Editing a minibinder against Mediator subunit 20

The target is isoform 2 of Mediator of RNA polymerase II transcription subunit 20.

Target sequence: MGVTCVSQMPVAEGKSLQQTVELLTKKLEMLGAEKQGTFCVDCETYHTAASTLGSQGQAGKLMYVMHNSEYPLSCFALFENGPCLIADTNFDVLMVKLKGFFQSAKASKIETRGTRYQYCDFLVKVGTVTMGPSARGISVEVRPW

Starting binder sequence: MSSYELASLLAELARRNGISVVVVDPDDDPDVRALHEAARAHRDSPSPRSVTRLAQAMMRFSWRNARRR

Predicted starting complex, target first:
């Protein structure tokens, strides 16, 4: 079971998200955490052709296509009010072929990008969450290694 | 057309193109259910909090459900 902590805004006076990440990273390294690499998780939102009314359309009008750099052979498609497809990454090629049926909501793309650490028996991920060009928060995940 | 019918059609089309696909029903997987809840909250009330919540649900989900190499 992973333990995940969320920081939406710096709680300290005037610190940026970047400054907060830097402080957290330095504290982890001072405690003896060892950098293991990077990570990126992203999610792109698609509207189906049957959803001509934006977010209001018929059942199943939104689909989320997600990737995780730690599992580069997998692609995930989550259907609103429906199932999740777990596919190999060539699914992206299919999505290109189907661009006439699925319309990407580019500004709504969510990305979490950061650094992985090992601390004792735990994997710790520290990352910045963005939506489009805008930083939206800091994600900290702690789980058994 | 329901989301389940659309997902089934897309899964079949993927398989015809040589793409391996597993379909996971939210009733059978609490991680898929949690991801749905986070996505719905984000759609209904978009905010920095909902964005971060969805990102975290995606990380947990992919850790537990990714295909093994």
């Amino acid at each position: 079971m992973g333990v995940t902590c969320v920081s939406q805004m710096p709680v300290a006076e005037g610190k940026s998200l970047q400054q907060t990440v830097e402080l957290l990273t330095k504290k982890l390294e001072m405690l003896g955490a060892e950098k293991q690499g990077t990570f990126c998780v992203d999610c792109e939102t698609y509207h189906t052709a049957a959803s001509t009314l934006g977010s209001q359309g018929q059942a199943g009008k939104l689909m989320y296509v997600m990737h995780n750099s730690e599992y580069p052979l997998s692609c995930f498609a989550l259907f609103e009010n429906g199932p999740c497809l777990i596919a190999d990454t060539n699914f992206d090629v299919l999505m290109v072929k189907l661009k006439g049926f699925f319309q990407s909501a580019k500004a709504s793309k969510i990305e979490t990008r950061g650094t992985r650490y090992q601390y004792c028996d735990f994997l710790v991920k520290v990352g910045t969450v963005t939506m489009g060009p805008s930083a939206r928060g800091i994600s900290v995940e702690v789980r058994p290694w | 057309m329901s989301s389940y019918e659309l997902a089934s059609l897309l899964a079949e089309l993927a398989r015809r193109n040589g793409i391996s696909v597993v379909v996971v029903d939210p009733d059978d997987d609490p991680d898929v259910r949690a991801l749905h809840e986070a996505a719905r909250a984000h759609r209904d009330s978009p905010s920095p909090r909902s964005v971060t919540r969805l990102a975290q649900a995606m990380m947990r989900f992919s850790w537990r459900n990714a295909r093994r190499r």

All structures and binding effects here, however plausible, are computed rather than measured.

Q: Do tyrosine in place of Leu13 and histidine in place of Arg43 make the starting design a poorer binder?

A: No, predicted binding is about equal, and the starting design remains the incumbent. In helix 1, Tyr13 covers target Leu94 and Leu98 as leucine does. In helix 2, His43 still meets target Leu62 but gives up the salt bridge to Glu80, at no evident net cost.

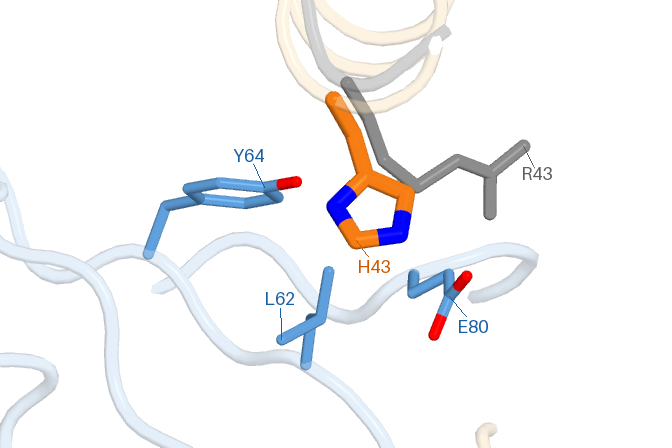
Histidine (orange) in place of binder Arg43 (gray), with target Leu62, Tyr64 and Glu80 (blue). Throughout, dashed lines are the polar contacts of just the one model drawn; only those that persist from model to model count as bonds in the text.

Q: Does the binder tolerate methionine in place of Leu10 and arginine in place of Val32 without losing affinity?

A: Yes, predicted affinity hardly changes, and the incumbent stays. In helix 1, Met10 trades target Met63 for Leu98 and Phe102, remaining in hydrophobic company. In helix 2, Arg32 keeps target Cys84 and adds a hydrogen bond to the Gly82 backbone.

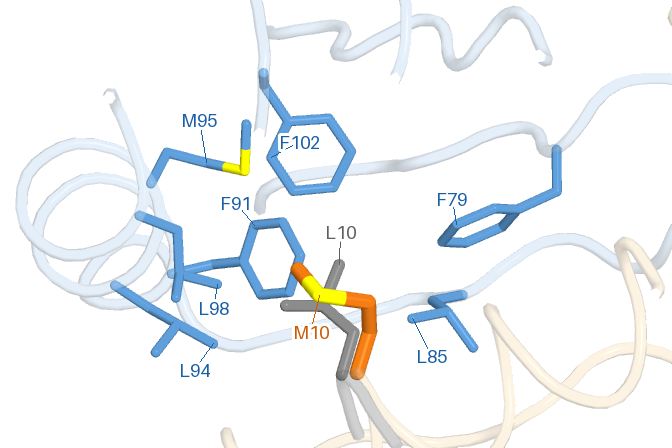
Methionine in place of binder Leu10, with target Phe79, Phe91, Leu98 and Phe102.

Q: Could alanine in place of binder Tyr4 and asparagine in place of Met58 boost binding?

A: Yes, predicted binding improves, and this variant becomes the incumbent. In helix 1, Ala4 largely surrenders tyrosine's contact with target Gly82 and Pro83. In helix 3, Asn58 loses target Cys43, but its amide hydrogen-bonds to the Asp42 backbone. That bond may help, although this step isolates neither edit.

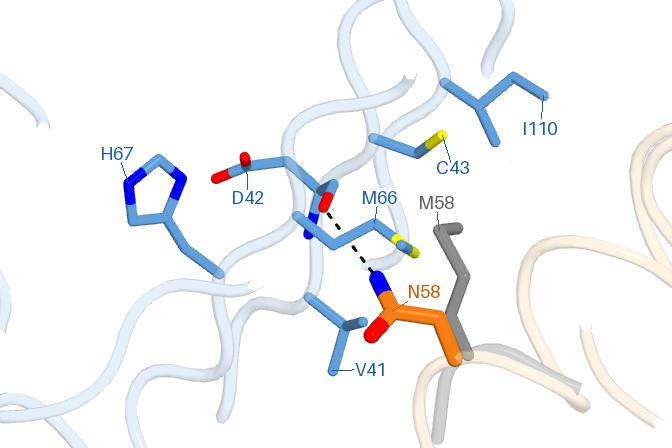
Asparagine in place of binder Met58, with target Val41, Asp42, Cys43 and Met66.

Q: Is complex formation favoured or disfavoured by leucine in place of binder Pro48 and alanine in place of Trp63?

A: Favoured, by prediction, so both helix 3 edits join the incumbent. Where proline meets target Arg136, Leu48 reaches Gln8, Val129 and Gly137, plausibly burying more nonpolar surface. Ala63 sheds tryptophan's contacts with target Met1 and Arg143. Either edit could drive the gain.

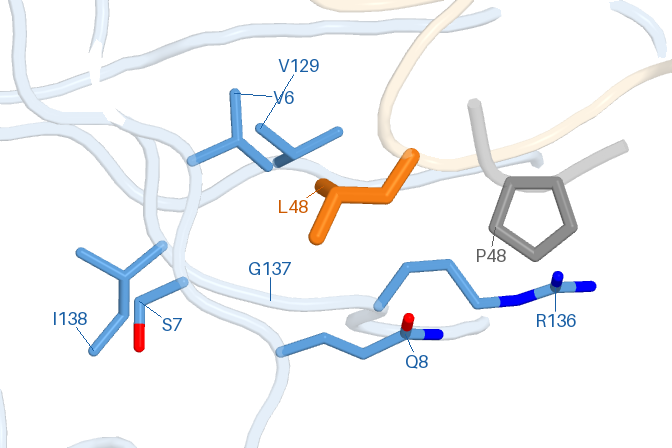
Leucine in place of binder Pro48, with target Gln8, Val129, Arg136 and Gly137.

Q: Is a variant with tyrosine in place of Ser2 and leucine in place of His42 a poorer binder than the incumbent?

A: No, it is predicted to be equivalent, and neither edit is kept. Near the binder's N terminus, Ser2 only grazes target Lys61, and tyrosine finds no lasting partner. In helix 2, Leu42 loosens the contact with target Ile110.

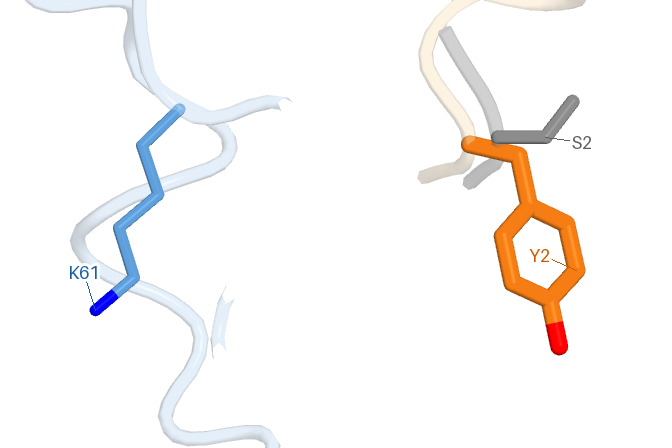
Tyrosine in place of binder Ser2, with target Lys61.

Q: Are isoleucine in place of binder His36 and arginine in place of Thr52 tolerated without loss of affinity?

A: No, predicted affinity falls sharply, and the incumbent stays. In helix 2, Ile36 cannot supply histidine's hydrogen bond to the target Gly82 backbone. In helix 3, Arg52 bonds to target Gln8 and the Arg136 backbone, while binder Leu48 loses target Gln8 and Val129. The missing bond, crowding by arginine, or both may be responsible.

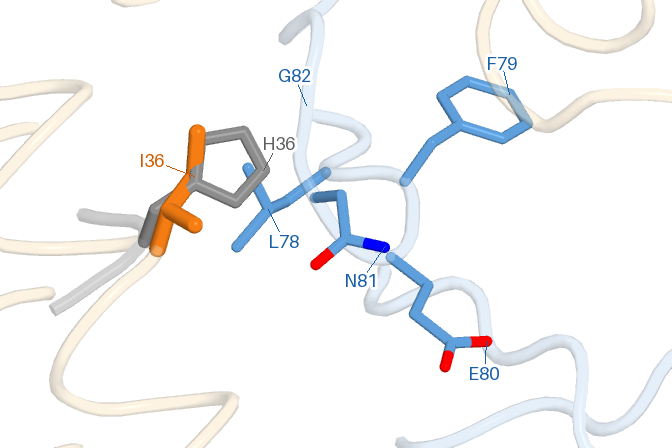
Isoleucine in place of binder His36, with target Leu78, Glu80, Asn81 and Gly82.

Q: Could methionine in place of binder Val23 and histidine in place of Leu48 strengthen binding?

A: No, modelled binding weakens, so both are dropped. On the binder's strand, Met23 keeps valine's contacts with target Pro83 and Leu85. The more polar His48 leaves target Gln8, Val129 and Gly137 for Arg136, echoing the original proline and suggesting that leucine fits this patch better.

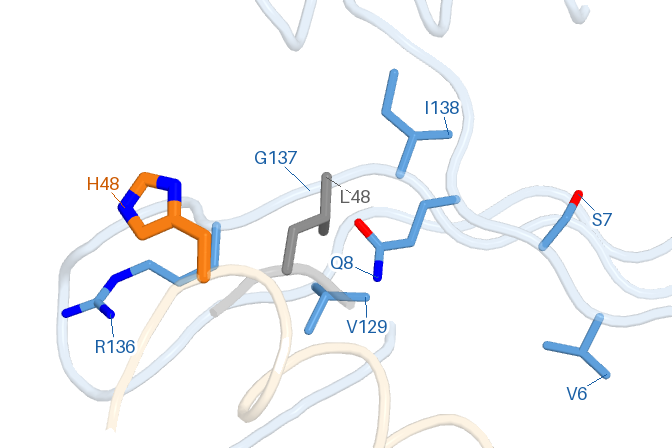
Histidine in place of binder Leu48, with target Gln8, Val129, Arg136 and Gly137.

Q: Do proline in place of binder Ser20 and serine in place of Leu35 favour or disfavour complex formation?

A: They strongly disfavour it in the prediction, and the incumbent stands. In the loop before the strand, Pro20 retains only part of the hydrogen bonding to target Asp88, as fits a residue without a backbone NH. In helix 2, small, polar Ser35 loses target Met66. Either loss could matter.

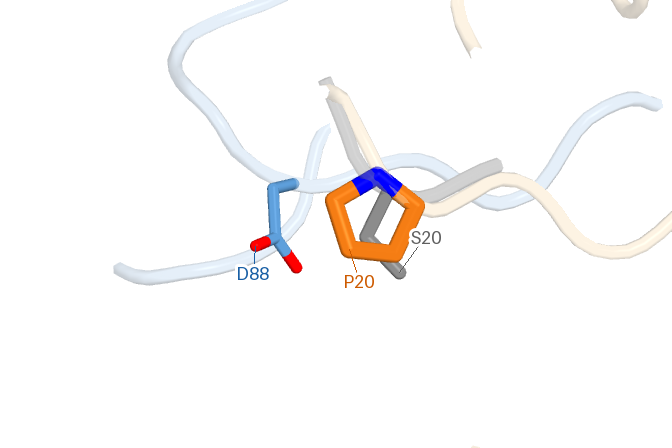
Proline in place of binder Ser20, with target Asp88.

Q: Do glycine in place of Asp25 and lysine in place of Arg68 give a poorer binder?

A: No, computed binding is about the same, leaving the incumbent unchanged. Both binder positions lie in loops. Residue 25 only brushes target Pro83 either way, while Lys68 keeps the positive charge and exchanges target Ile86 for Tyr71.

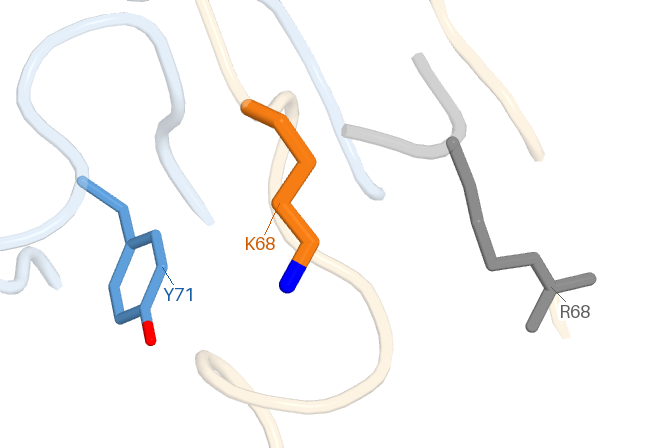
Lysine in place of binder Arg68, with target Tyr71 and the old binder overlaid on the new pose.

Q: Can the binder accept methionine in place of Asn58 and tryptophan in place of Ala63 without losing affinity?

A: No, predicted affinity drops, so Asn58 and Ala63 stay. Met58 touches more of the target, including Cys43 and Met66, but lacks the hydrogen bond that asparagine now makes to the target His67 backbone. Trp63 leans on target Tyr71, and binder Leu54 loses target Cys43. The added bulk may disturb neighbouring packing.

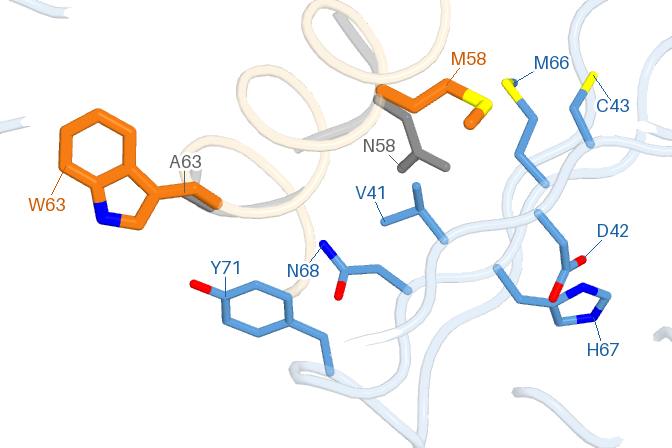
Methionine and tryptophan in place of binder Asn58 and Ala63, with target Cys43, Met66, His67 and Tyr71.

Q: Could lysines in place of binder Leu13 and Arg69 boost binding?

A: No, binding is expected to stay level, and the incumbent remains. Lys13 still lies against target Leu94 and Leu98, presumably through its hydrocarbon stem. At the C terminus, Lys69 loses target Leu73 but preserves the hydrogen bond to Ser74.

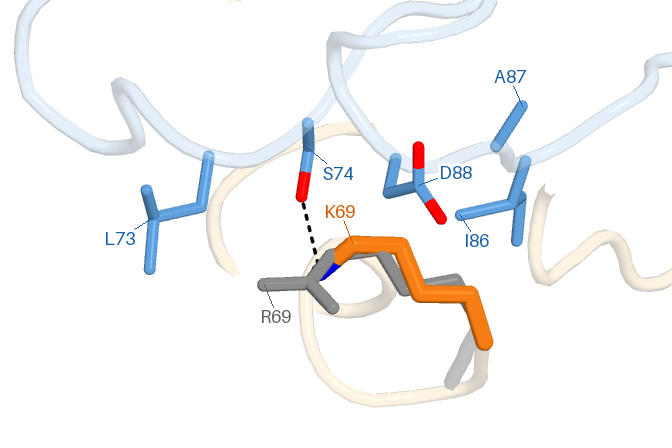
Lysine in place of binder Arg69, with target Leu73, Ser74 and Asp88.

Q: Is the complex favoured or disfavoured by tyrosine in place of binder Ser3 and isoleucine in place of Val22?

A: Neither, by prediction, so the edits are not kept. In helix 1, Tyr3 reaches target Lys61, Phe79 and Asn81 and hydrogen-bonds to Glu80 and the Leu62 backbone. On the strand, Ile22 keeps its backbone bond to target Ile86 and adds packing there. The contacts do not explain why no gain follows.

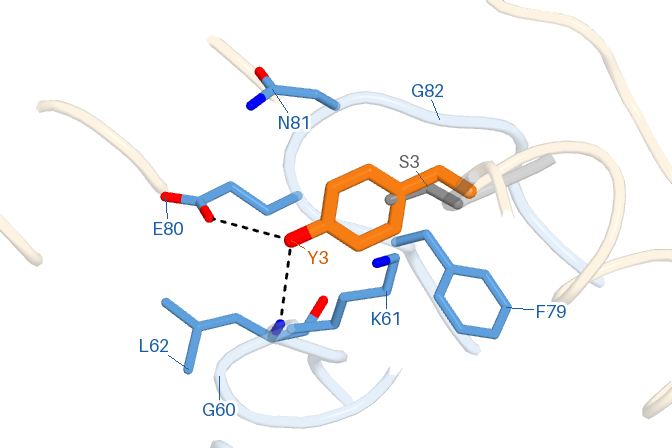
Tyrosine in place of binder Ser3, with target Lys61, Leu62, Phe79 and Glu80.

Q: Is a variant with arginine in place of Ser3 and methionine in place of Leu35 a poorer binder?

A: Yes, it is predicted to be poorer and is set aside. Arg3 keeps the bond to the target Glu80 backbone but brings positive charge near target Lys61. Met35 retains target Met66 and adds Leu78. Since bulky tyrosine is tolerated at position 3, repulsion is a plausible cause, though methionine may contribute.

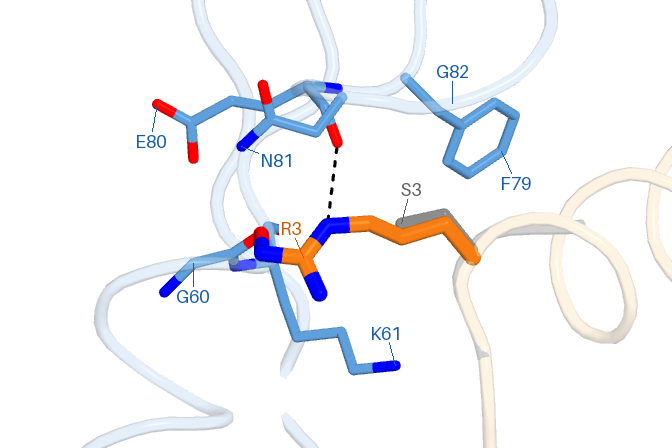
Arginine in place of binder Ser3, with target Lys61, Glu80 and Gly82.

Q: Are isoleucine in place of binder Pro46 and tryptophan in place of Leu54 tolerated?

A: No, much predicted affinity is lost, and the incumbent stays. Ile46, in the loop before helix 3, only skims target Ile110. Within that helix, Trp54 loses target Cys43. The binder shifts, and its Leu48 leaves target Val129 and Gly137, perhaps because the loop or the packing at position 54 changes.

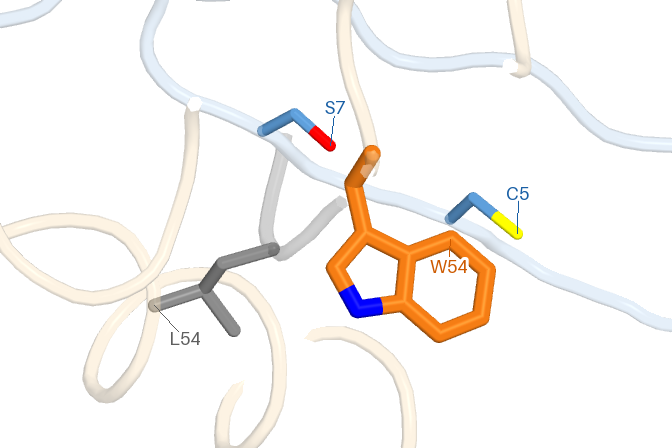
Tryptophan in place of binder Leu54, with target Cys5 and Ser7 and the old binder overlaid on the new pose.

Q: Could valine in place of binder Thr52 and leucine in place of Asn58 tighten binding?

A: No, modelled binding stays level, and neither is adopted. Val52 settles against target Val6. Leu58 gives up the bond to the target His67 backbone but gains Met66 and Phe76, so well-fitted nonpolar packing may substitute for that bond.

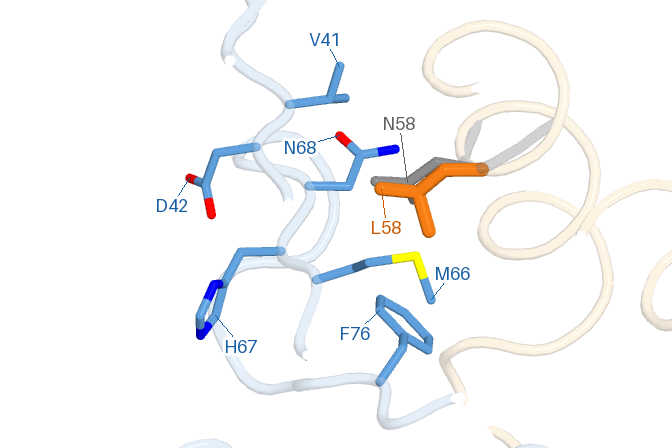
Leucine in place of binder Asn58, with target Val41, Met66, His67 and Phe76.

Q: Do phenylalanine in place of binder Pro46 and alanine in place of Leu54 favour or disfavour the complex?

A: They are predicted to disfavour it greatly, and the incumbent holds. Phe46 rests on target Met131, but short Ala54 loses target Cys43 and the binder shifts again. Proline may shape the loop and leucine may seat helix 3, but neither is changed alone.

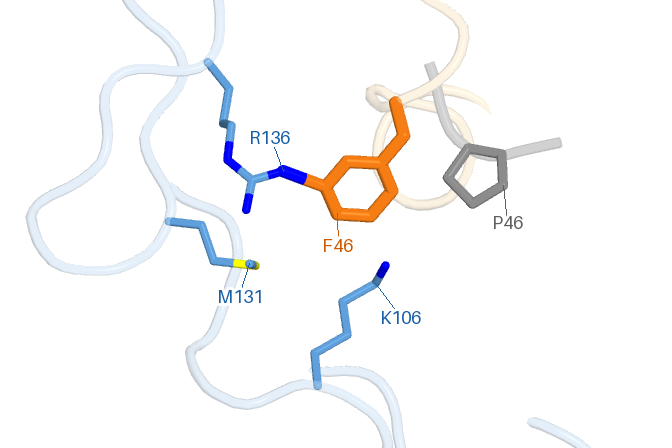
Phenylalanine in place of binder Pro46, with target Lys106, Met131 and Arg136.

The best design carries Ala4, Leu48, Asn58 and Ala63. It is predicted to bind far better than the start, with a confidently modelled interface.

Final binder sequence: MSSAELASLLAELARRNGISVVVVDPDDDPDVRALHEAARAHRDSPSLRSVTRLAQANMRFSARNARRR

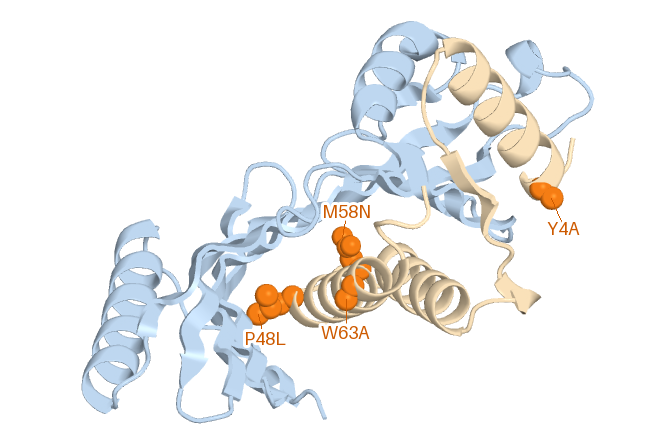
The final complex, with the target pale blue, the binder pale orange and side chains that differ from the start as orange spheres.

The predictions favour a binder whose backbone at positions 20, 22 and 24 pairs with target Asp88, Ile86 and Cys84, with nonpolar residues at binder positions 6, 10 and 19 covering the region around target Phe79 and Phe91. Binder position 13 accepts leucine, tyrosine or lysine.

With the caution that all edits come in pairs, the predictions also favour leucine at binder positions 35, 48 and 54, a hydrogen-bonding histidine at 36, proline at 46, asparagine or leucine at 58, and alanine at 4 and 63. They weigh against proline at 20, arginine at 52, positive charge beside target Lys61, and replacing binder Pro46 and Leu54 together.